# Tuning a minibinder against a Rhizobium oxidoreductase

The target is an NAD(P)-dependent oxidoreductase of the SDR family from Rhizobium, and the sequence here may cover only one domain.

Target sequence: MSRLSNMVTAVTDGGRGIGREIALQQAREGAKVAVLARTATEIEETVSLIEEEGGEAIAVSADLIGLAAVESAFTRVASELGPIDILINNHGSFQGFGPAWDCDPLVWWRDVEINLRGTFNTCRTAAPMMLAHGRAGS

The site combines a strand available for backbone pairing, a largely hydrophobic helical surface and a loop bearing two phenylalanines. An 84-residue minibinder meets it mainly through its first strand and second helix.

Starting binder: GKRNIRIIIRFGNYKIDISVDEDDENVDDFAEEELERLAKLFMKNFPEEIKKEDDKDKVLARLFLFLMASEFVIFLLYEILKKS

Predicted starting complex, target first:
């Protein structure tokens, strides 16, 4: 019996690398997987790989630093797969860190935005949905 | 119908799995316990990461971002649970 059967997992940055591996593993354990990232072609490829193995997934393109985009993405996940049970924040960027006088401050702030604002946006959106899902037995 | 919130934060080799049951009357204990777990994860992993990496600023930046994101989520969940 699959460990995550009938659960809905949202994975950020699931279009390549470790995020893709996580999405595939979640699906292999029985979860319906929402793969979120900016690059549509990459997350669509991850979904295709999941579906080739008999899993269920959707690709949802969103820039995580935009709260409205995140809200829209999670609404779509709930509509197409069902209420989210697990949120995996795999997104991250480490492009601009280095000695303070040598770093590009715009790239540095972009790293902060992706890592911190992105996580704030996904968590503040998903947590109330998870709580509402738990109460929906009424 | 009670529901766990389950949020996983992952950055490189660092991972924290944050779960909380909405009906847990020890919400203050939740925040303290999760912050303590985060501190233990840092103490366990930081010495090994710094030994392996030639660019120590890279290790510090990666760990800083992971700790800030994790701590942020713990406080967010605390506020949500306290309100409910």
């Amino acid at each position: 019996m699959s460990r995550l059967s009938n659960m809905v997992t949202a994975v950020t940055d699931g279009g390549r690398g470790i995020g893709r591996e996580i999405a595939l593993q979640q699906a292999r354990e029985g979860a319906k997987v929402a793969v979120l990232a900016r690059t549509a072609t990459e997350i669509e490829e991850t979904v295709s790989l999941i579906e080739e193995e008999g899993g269920e997934a959707i690709a949802v393109s969103a820039d995580l630093i935009g709260l409205a985009a995140v809200e829209s993405a999670f609404t779509r996940v709930a509509s197409e797969l069902g209420p989210i049970d697990i949120l995996i924040n795999n997104h991250g960027s480490f492009q601009g860190f280095g000695p303070a006088w040598d770093c590009d401050p715009l790239v540095w702030w972009r790293d902060v935005e992706i890592n911190l604002r992105g996580t704030f946006n996904t968590c503040r959106t998903a947590a109330p949905m998870m709580l509402a899902h738990g109460r929906a037995g009424s | 119908g009670k529901r766990n919130i389950r949020i996983i934060i992952r950055f490189g080799n660092y991972k924290i799995d944050i779960s909380v049951d909405e009906d847990d009357e020890n919400v203050d204990d939740f925040a303290e316990e999760e912050l303590e777990r985060l501190a233990k994860l840092f103490m366990k992993n930081f010495p090994e990461e710094i030994k392996k990496e030639d660019d120590k600023d890279k290790v510090l930046a990666r760990l800083f971002l992971f700790l800030m994101a994790s701590e942020f989520v713990i406080f967010l969940l605390y506020e949500i649970l306290k309100k409910s």

At the start, binder R6, I8 and R10 make backbone hydrogen bonds with target L87 and N89. The binder's helix runs from target F97 along L116, F120 and C123.

All structures and effects on binding described here come from computational prediction, not laboratory tests. Each design mutates the baseline, meaning the best design so far.

## Design 1: I5L and R6A

The predicted effect of I5L and R6A on binding, judged against the baseline, is a reduction. Binder I5 originally nestles against target A127, M130 and L131, while binder R6 lies against target I86 and pairs with L87. The mutant has no reliable placement, so lost packing is only a possible explanation. Neither mutation is kept.

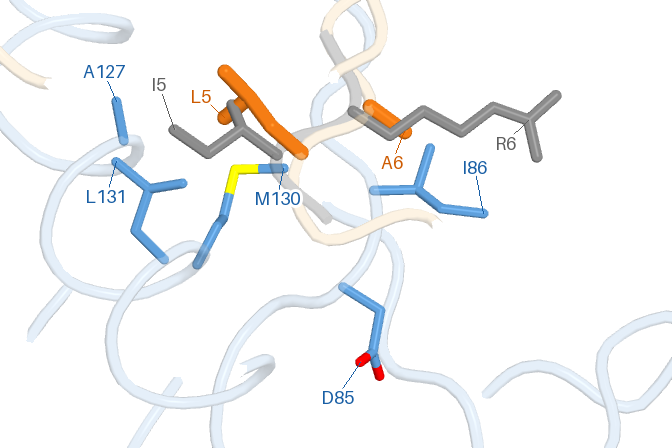
R6A and I5L near target I86, A127, M130 and L131, with old side chains gray, new ones orange and target residues blue. Here and below, any dashes link polar atoms that lie close in one sampled model; some don't hold up in repeat predictions, and the text doesn't count them.

## Design 2: R3G and E22K

Under the R3G and E22K variant, interaction with the target is expected to be about the same. Binder R3 loses its salt bridge to target D85, and binder E22 trades its bridge to target R135 for a like-charge encounter. These loop salt bridges apparently contribute little. The baseline stays.

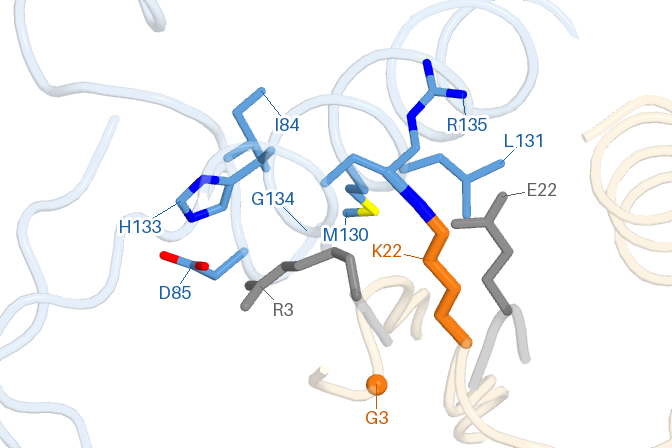
R3G and E22K beside target D85, L131, G134 and R135.

## Design 3: I7W and E22D

A quick pass on I7W with E22D: the pair seems to hurt predicted binding. Binder I7 starts against target L87 and C123, and binder E22 bridges to target R135. Afterwards, the binding position is uncertain. Since position 22 has tolerated a charge reversal, the bulky tryptophan is the likelier cause. Both are dropped.

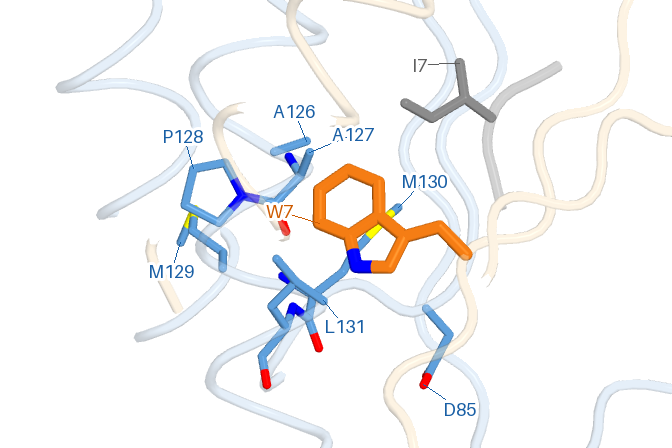
I7W laid onto the earlier design's pose, near target A127, M130 and L131.

## Design 4: G1A, I5M, R6D and L65N

With G1A, I5M, R6D and L65N, modelled binding suffers. The mutations alter the strand again and put a polar amide where binder L65 meets target F97 and N115. No trustworthy complex emerges to show new contacts, and no single mutation can be blamed. The baseline stands.

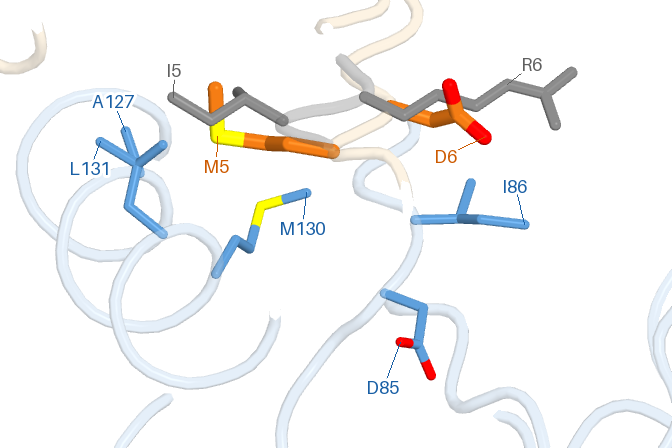
R6D and I5M beside target I86, A127, M130 and L131.

## Design 5: R3F, I5T, R10K and E22A

If the binder takes on R3F, I5T, R10K and E22A, its engagement with the target is predicted to be impaired. Threonine brings a hydroxyl to hydrophobic position 5, and lysine replaces the binder arginine that hydrogen-bonds to target N90. Either might matter, but the mutant cannot be placed with confidence. None is retained.

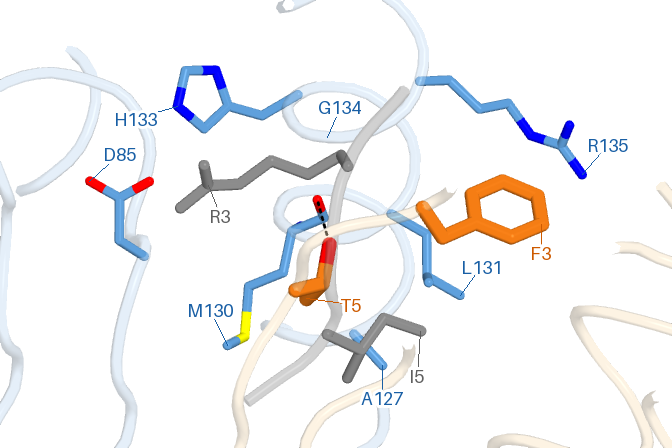
R3F and I5T near target D85, A127, M130 and L131.

## Design 6: G1D and A61L

G1D and A61L leave the binder's computed hold on the target roughly as it was. Binder A61 touches target F97, and leucine reaches F94 as well, while binder position 1 loses a faint contact with target G134. The extra packing brings no evident gain, so the baseline stays.

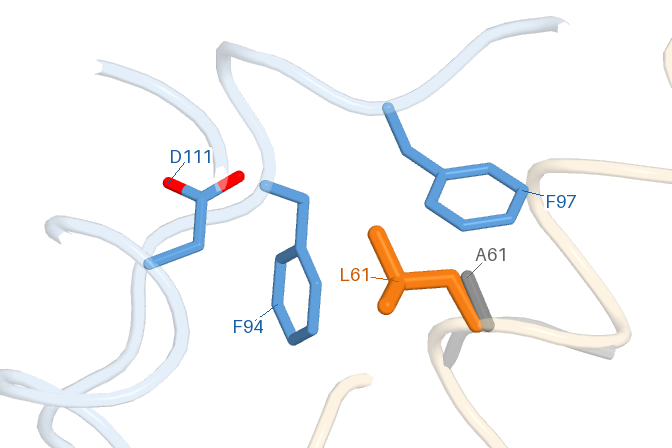
A61L with target F94, F97 and D111.

## Design 7: R3K and R6K

The predicted effect of R3K and R6K on binding is neutral. Binder K3 gives up the salt bridge to target D85 and only grazes G134. Binder K6 keeps the contact with target I86 and the backbone bond to L87, which needs no arginine side chain. Neither is adopted.

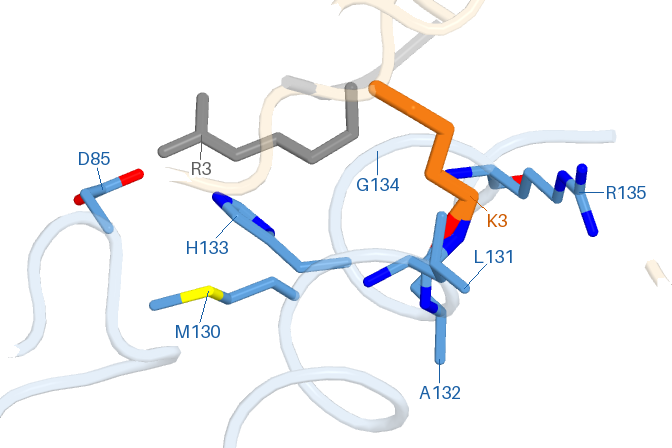
R3K near target D85, H133 and G134.

## Design 8: R10V and A69M

Under the R10V and A69M variant, interaction with the target is predicted to be strongly favored. Binder R10 touches target I18 and hydrogen-bonds to N90. Valine instead rests against target I22 and N90, keeping the backbone bond to N89. Binder position 69 switches from target T119 to N115.

Valine's branched side chain suits a strand, and methionine offers much more packing surface than alanine. Either or both could explain the gain, and the pair enters the baseline.

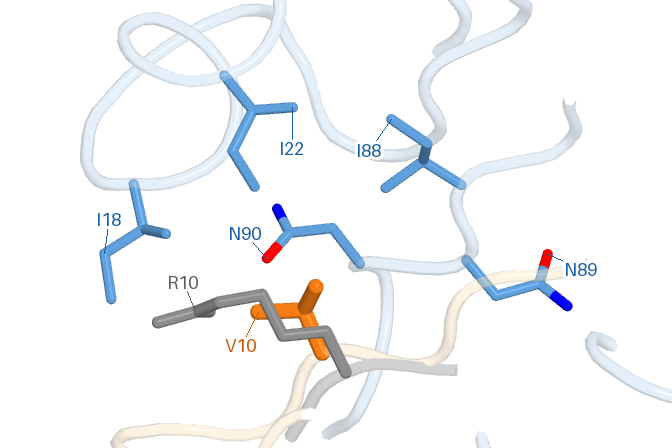
R10V among target I18, I22, N89 and N90.

## Design 9: A61L and M69S

A first look at A61L with M69S: modelled binding seems to weaken. Binder S69 replaces methionine's packing on target N115 with a hydrogen bond to its backbone. Binder position 61 leaves target F94 and F97 and merely brushes G96, W108 and D111. A61L is tolerated in design 6, which points to the lost methionine, although that baseline differs. Both are discarded.

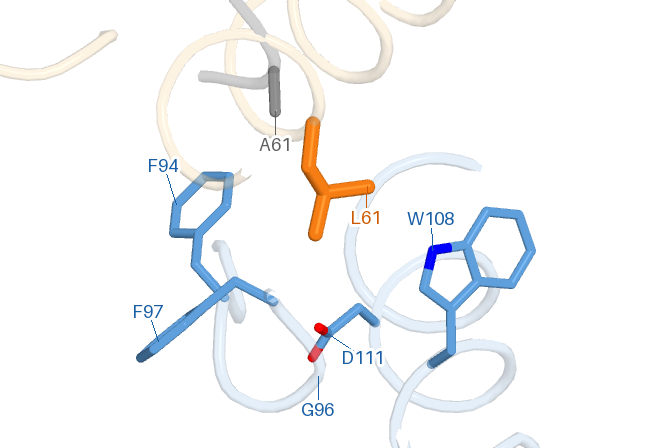
A61L near target F94, G96, F97, W108 and D111.

## Design 10: F11N and E22K

As for F11N and E22K, predicted binding suffers. Binder F11 lies along target G92, S93 and F94, whereas asparagine hardly reaches F94. Binder position 22 shifts from target L131 to G134, near the like charge of R135. Given the earlier tolerance of E22K, losing the aromatic ring is the more plausible cause. The baseline is unchanged.

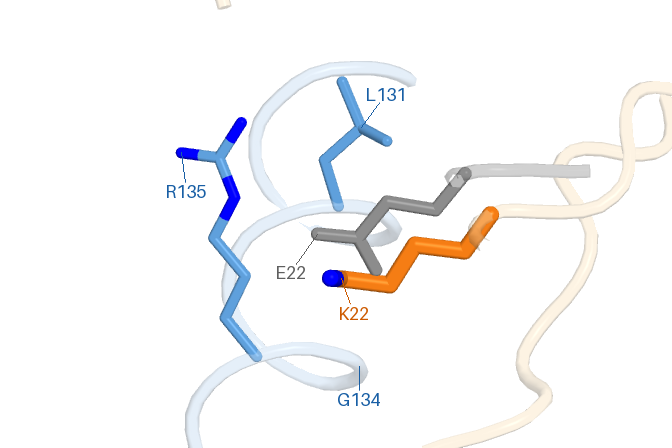
E22K beside target L131, G134 and R135.

## Design 11: R3K, N4R, F64I and F72L

If the binder takes on R3K, N4R, F64I and F72L, its engagement is expected to be enhanced. Binder N4 only skims the target, while arginine's long chain settles against target L131 despite the nearby positive R135. Binder L72 keeps phenylalanine's contacts with target L116 and F120, and positions 3 and 64 make no stable contact before or after.

Elsewhere, binder I7 gains target M130 and binder M69 gains target L116, though binder V10 and F11 lose some packing. The credit cannot be divided, and all four mutations carry forward.

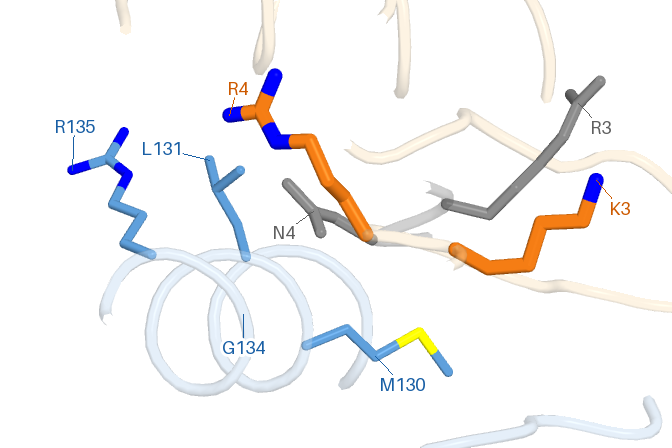
N4R and R3K near target M130, L131, G134 and R135.

## Design 12: R62K and L65M

R62K and L65M leave the binder's predicted hold tighter than the baseline's. Binder position 62 touches target F94 with either side chain. Position 65 moves from target F94 to N115 and L116, suggesting that flexible methionine fits the target helix better, though it is not tested alone. Both join the baseline.

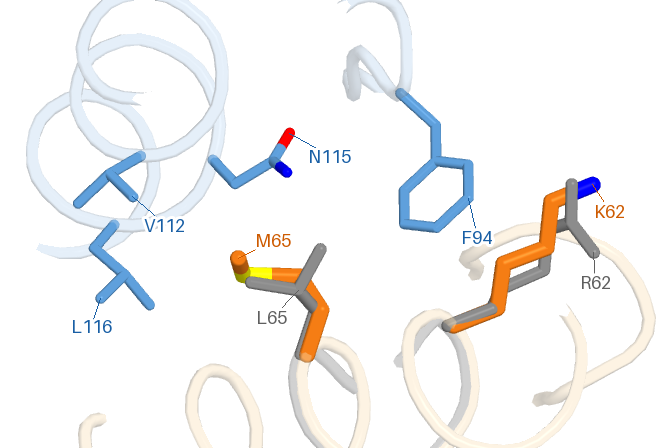
L65M and R62K with target F94, V112, N115 and L116.

## Design 13: D55I and M65T

The computed effect of D55I and M65T on binding is a large reduction. Binder T65 still meets target N115 but loses L116, and binder position 55 loses a glancing contact with target F97. Threonine is short, polar and a poor helix former, so it plausibly accounts for much of the drop. Neither is kept.

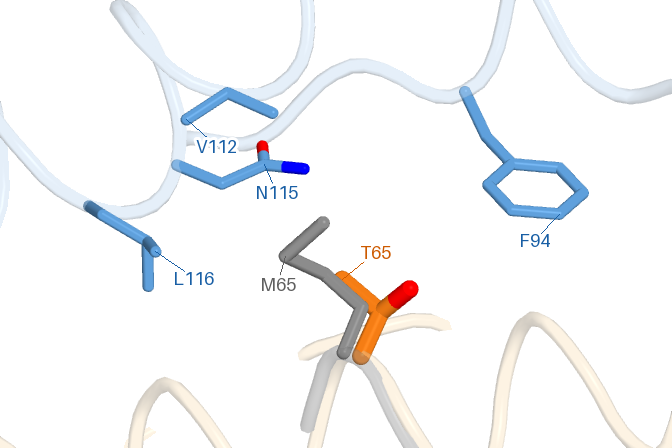
M65T with target F94, V112, N115 and L116.

## Design 14: E22K and D55N

Under the E22K and D55N variant, the modelled interaction is essentially unaffected. Binder position 22 goes from grazing target G134 to resting on L131, and position 55 loses its light touch on target F97. The hydrogen bond from binder S84 to target R135 also disappears, suggesting that it is dispensable. The baseline stays.

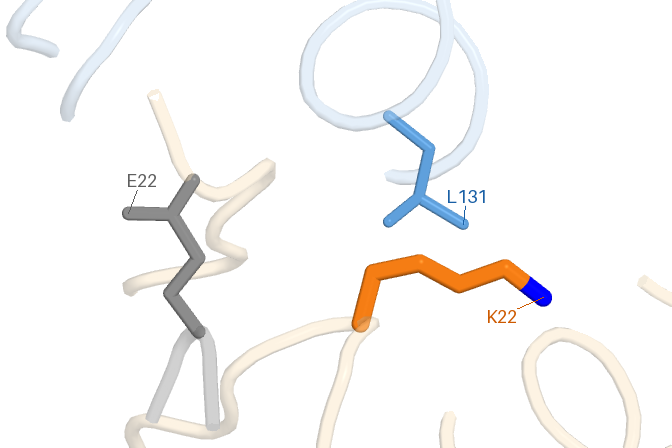
E22K beside target L131, with the old binder laid onto the new pose.

## Design 15: I8F, L72I, L76Y and S84G

A quick pass on I8F, L72I, L76Y and S84G: they seem to hurt predicted binding badly. Binder F8 keeps the strand pairing and adds target I86, while binder G84 bonds to target R135 through its backbone. Binder I72 loses target L116, and binder Y76 leaves target F120 to pack and hydrogen-bond at R124. Poorer hydrophobic fit between the helices may outweigh the new contacts, but no mutation is isolated. All are dropped.

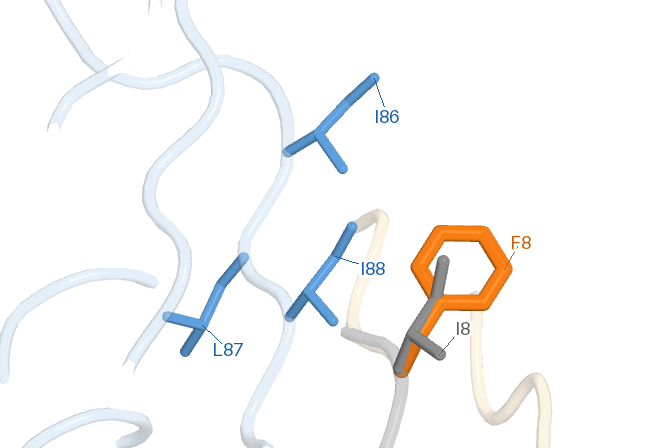
I8F against target I86, L87 and I88.

## Design 16: V10S and K62D

With V10S and K62D, binding is predicted to suffer. Binder S10 keeps valine's contacts with target N89 and N90 and adds a hydrogen bond to N90. Binder D62 scarcely reaches target F94, which lysine lies against, and binder K58 loses that ring too. Serine's weaker strand preference and aspartate's short reach are both plausible causes. Neither is retained.

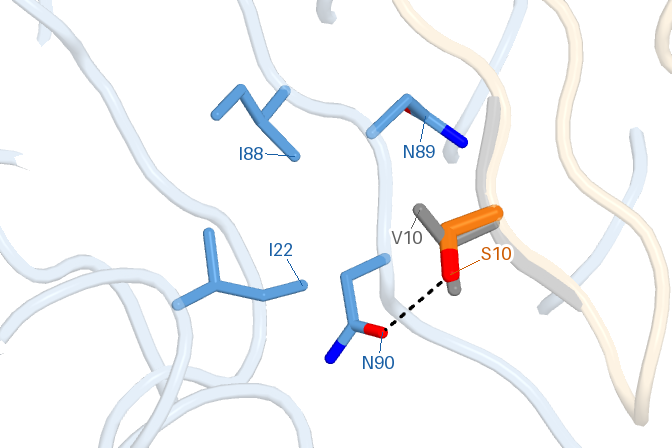
V10S among target I22, I88, N89 and N90.

## The final design

The best overall is design 12, which carries R3K, N4R, R10V, R62K, F64I, L65M, A69M and F72L. It is predicted to bind far better than the start, with a confidently modelled interface.

Final binder: GKKRIRIIIVFGNYKIDISVDEDDENVDDFAEEELERLAKLFMKNFPEEIKKEDDKDKVLAKLIMFLMMSELVIFLLYEILKKS

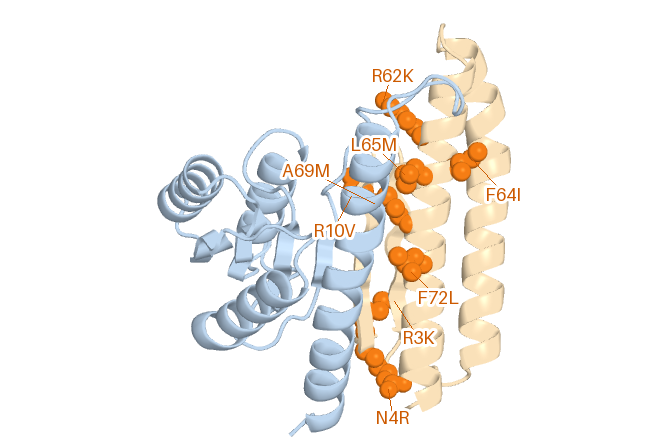
The final complex, with the target pale blue, the binder pale orange and side chains that differ from the start as orange spheres.

## What this target wants

The predictions favor a binder strand whose positions 6, 8 and 10 pair with the backbone of target L87 and N89. The best design has isoleucine at 5, 7 and 8, valine at 10 and phenylalanine at 11, with R4 against target L131. Binder position 6 accepts arginine or lysine.

On the binder's helix, they favor methionine at 65 and 69 against target N115 and L116, and leucine at 72 and 76 across target L116, F120 and C123. A long side chain at 62 maintains contact with target F94.

Charges at binder loop positions 3 and 22 appear to matter little. Although every mutation comes with others, the predictions argue against small polar residues at 10, 11, 62, 65 and 69, and for caution in replacing I5 or adding aromatics at 7, 8 and 76. Designs that gain a hydrogen bond while losing packing fare worse in the predictions, so preserving the hydrophobic fit comes first.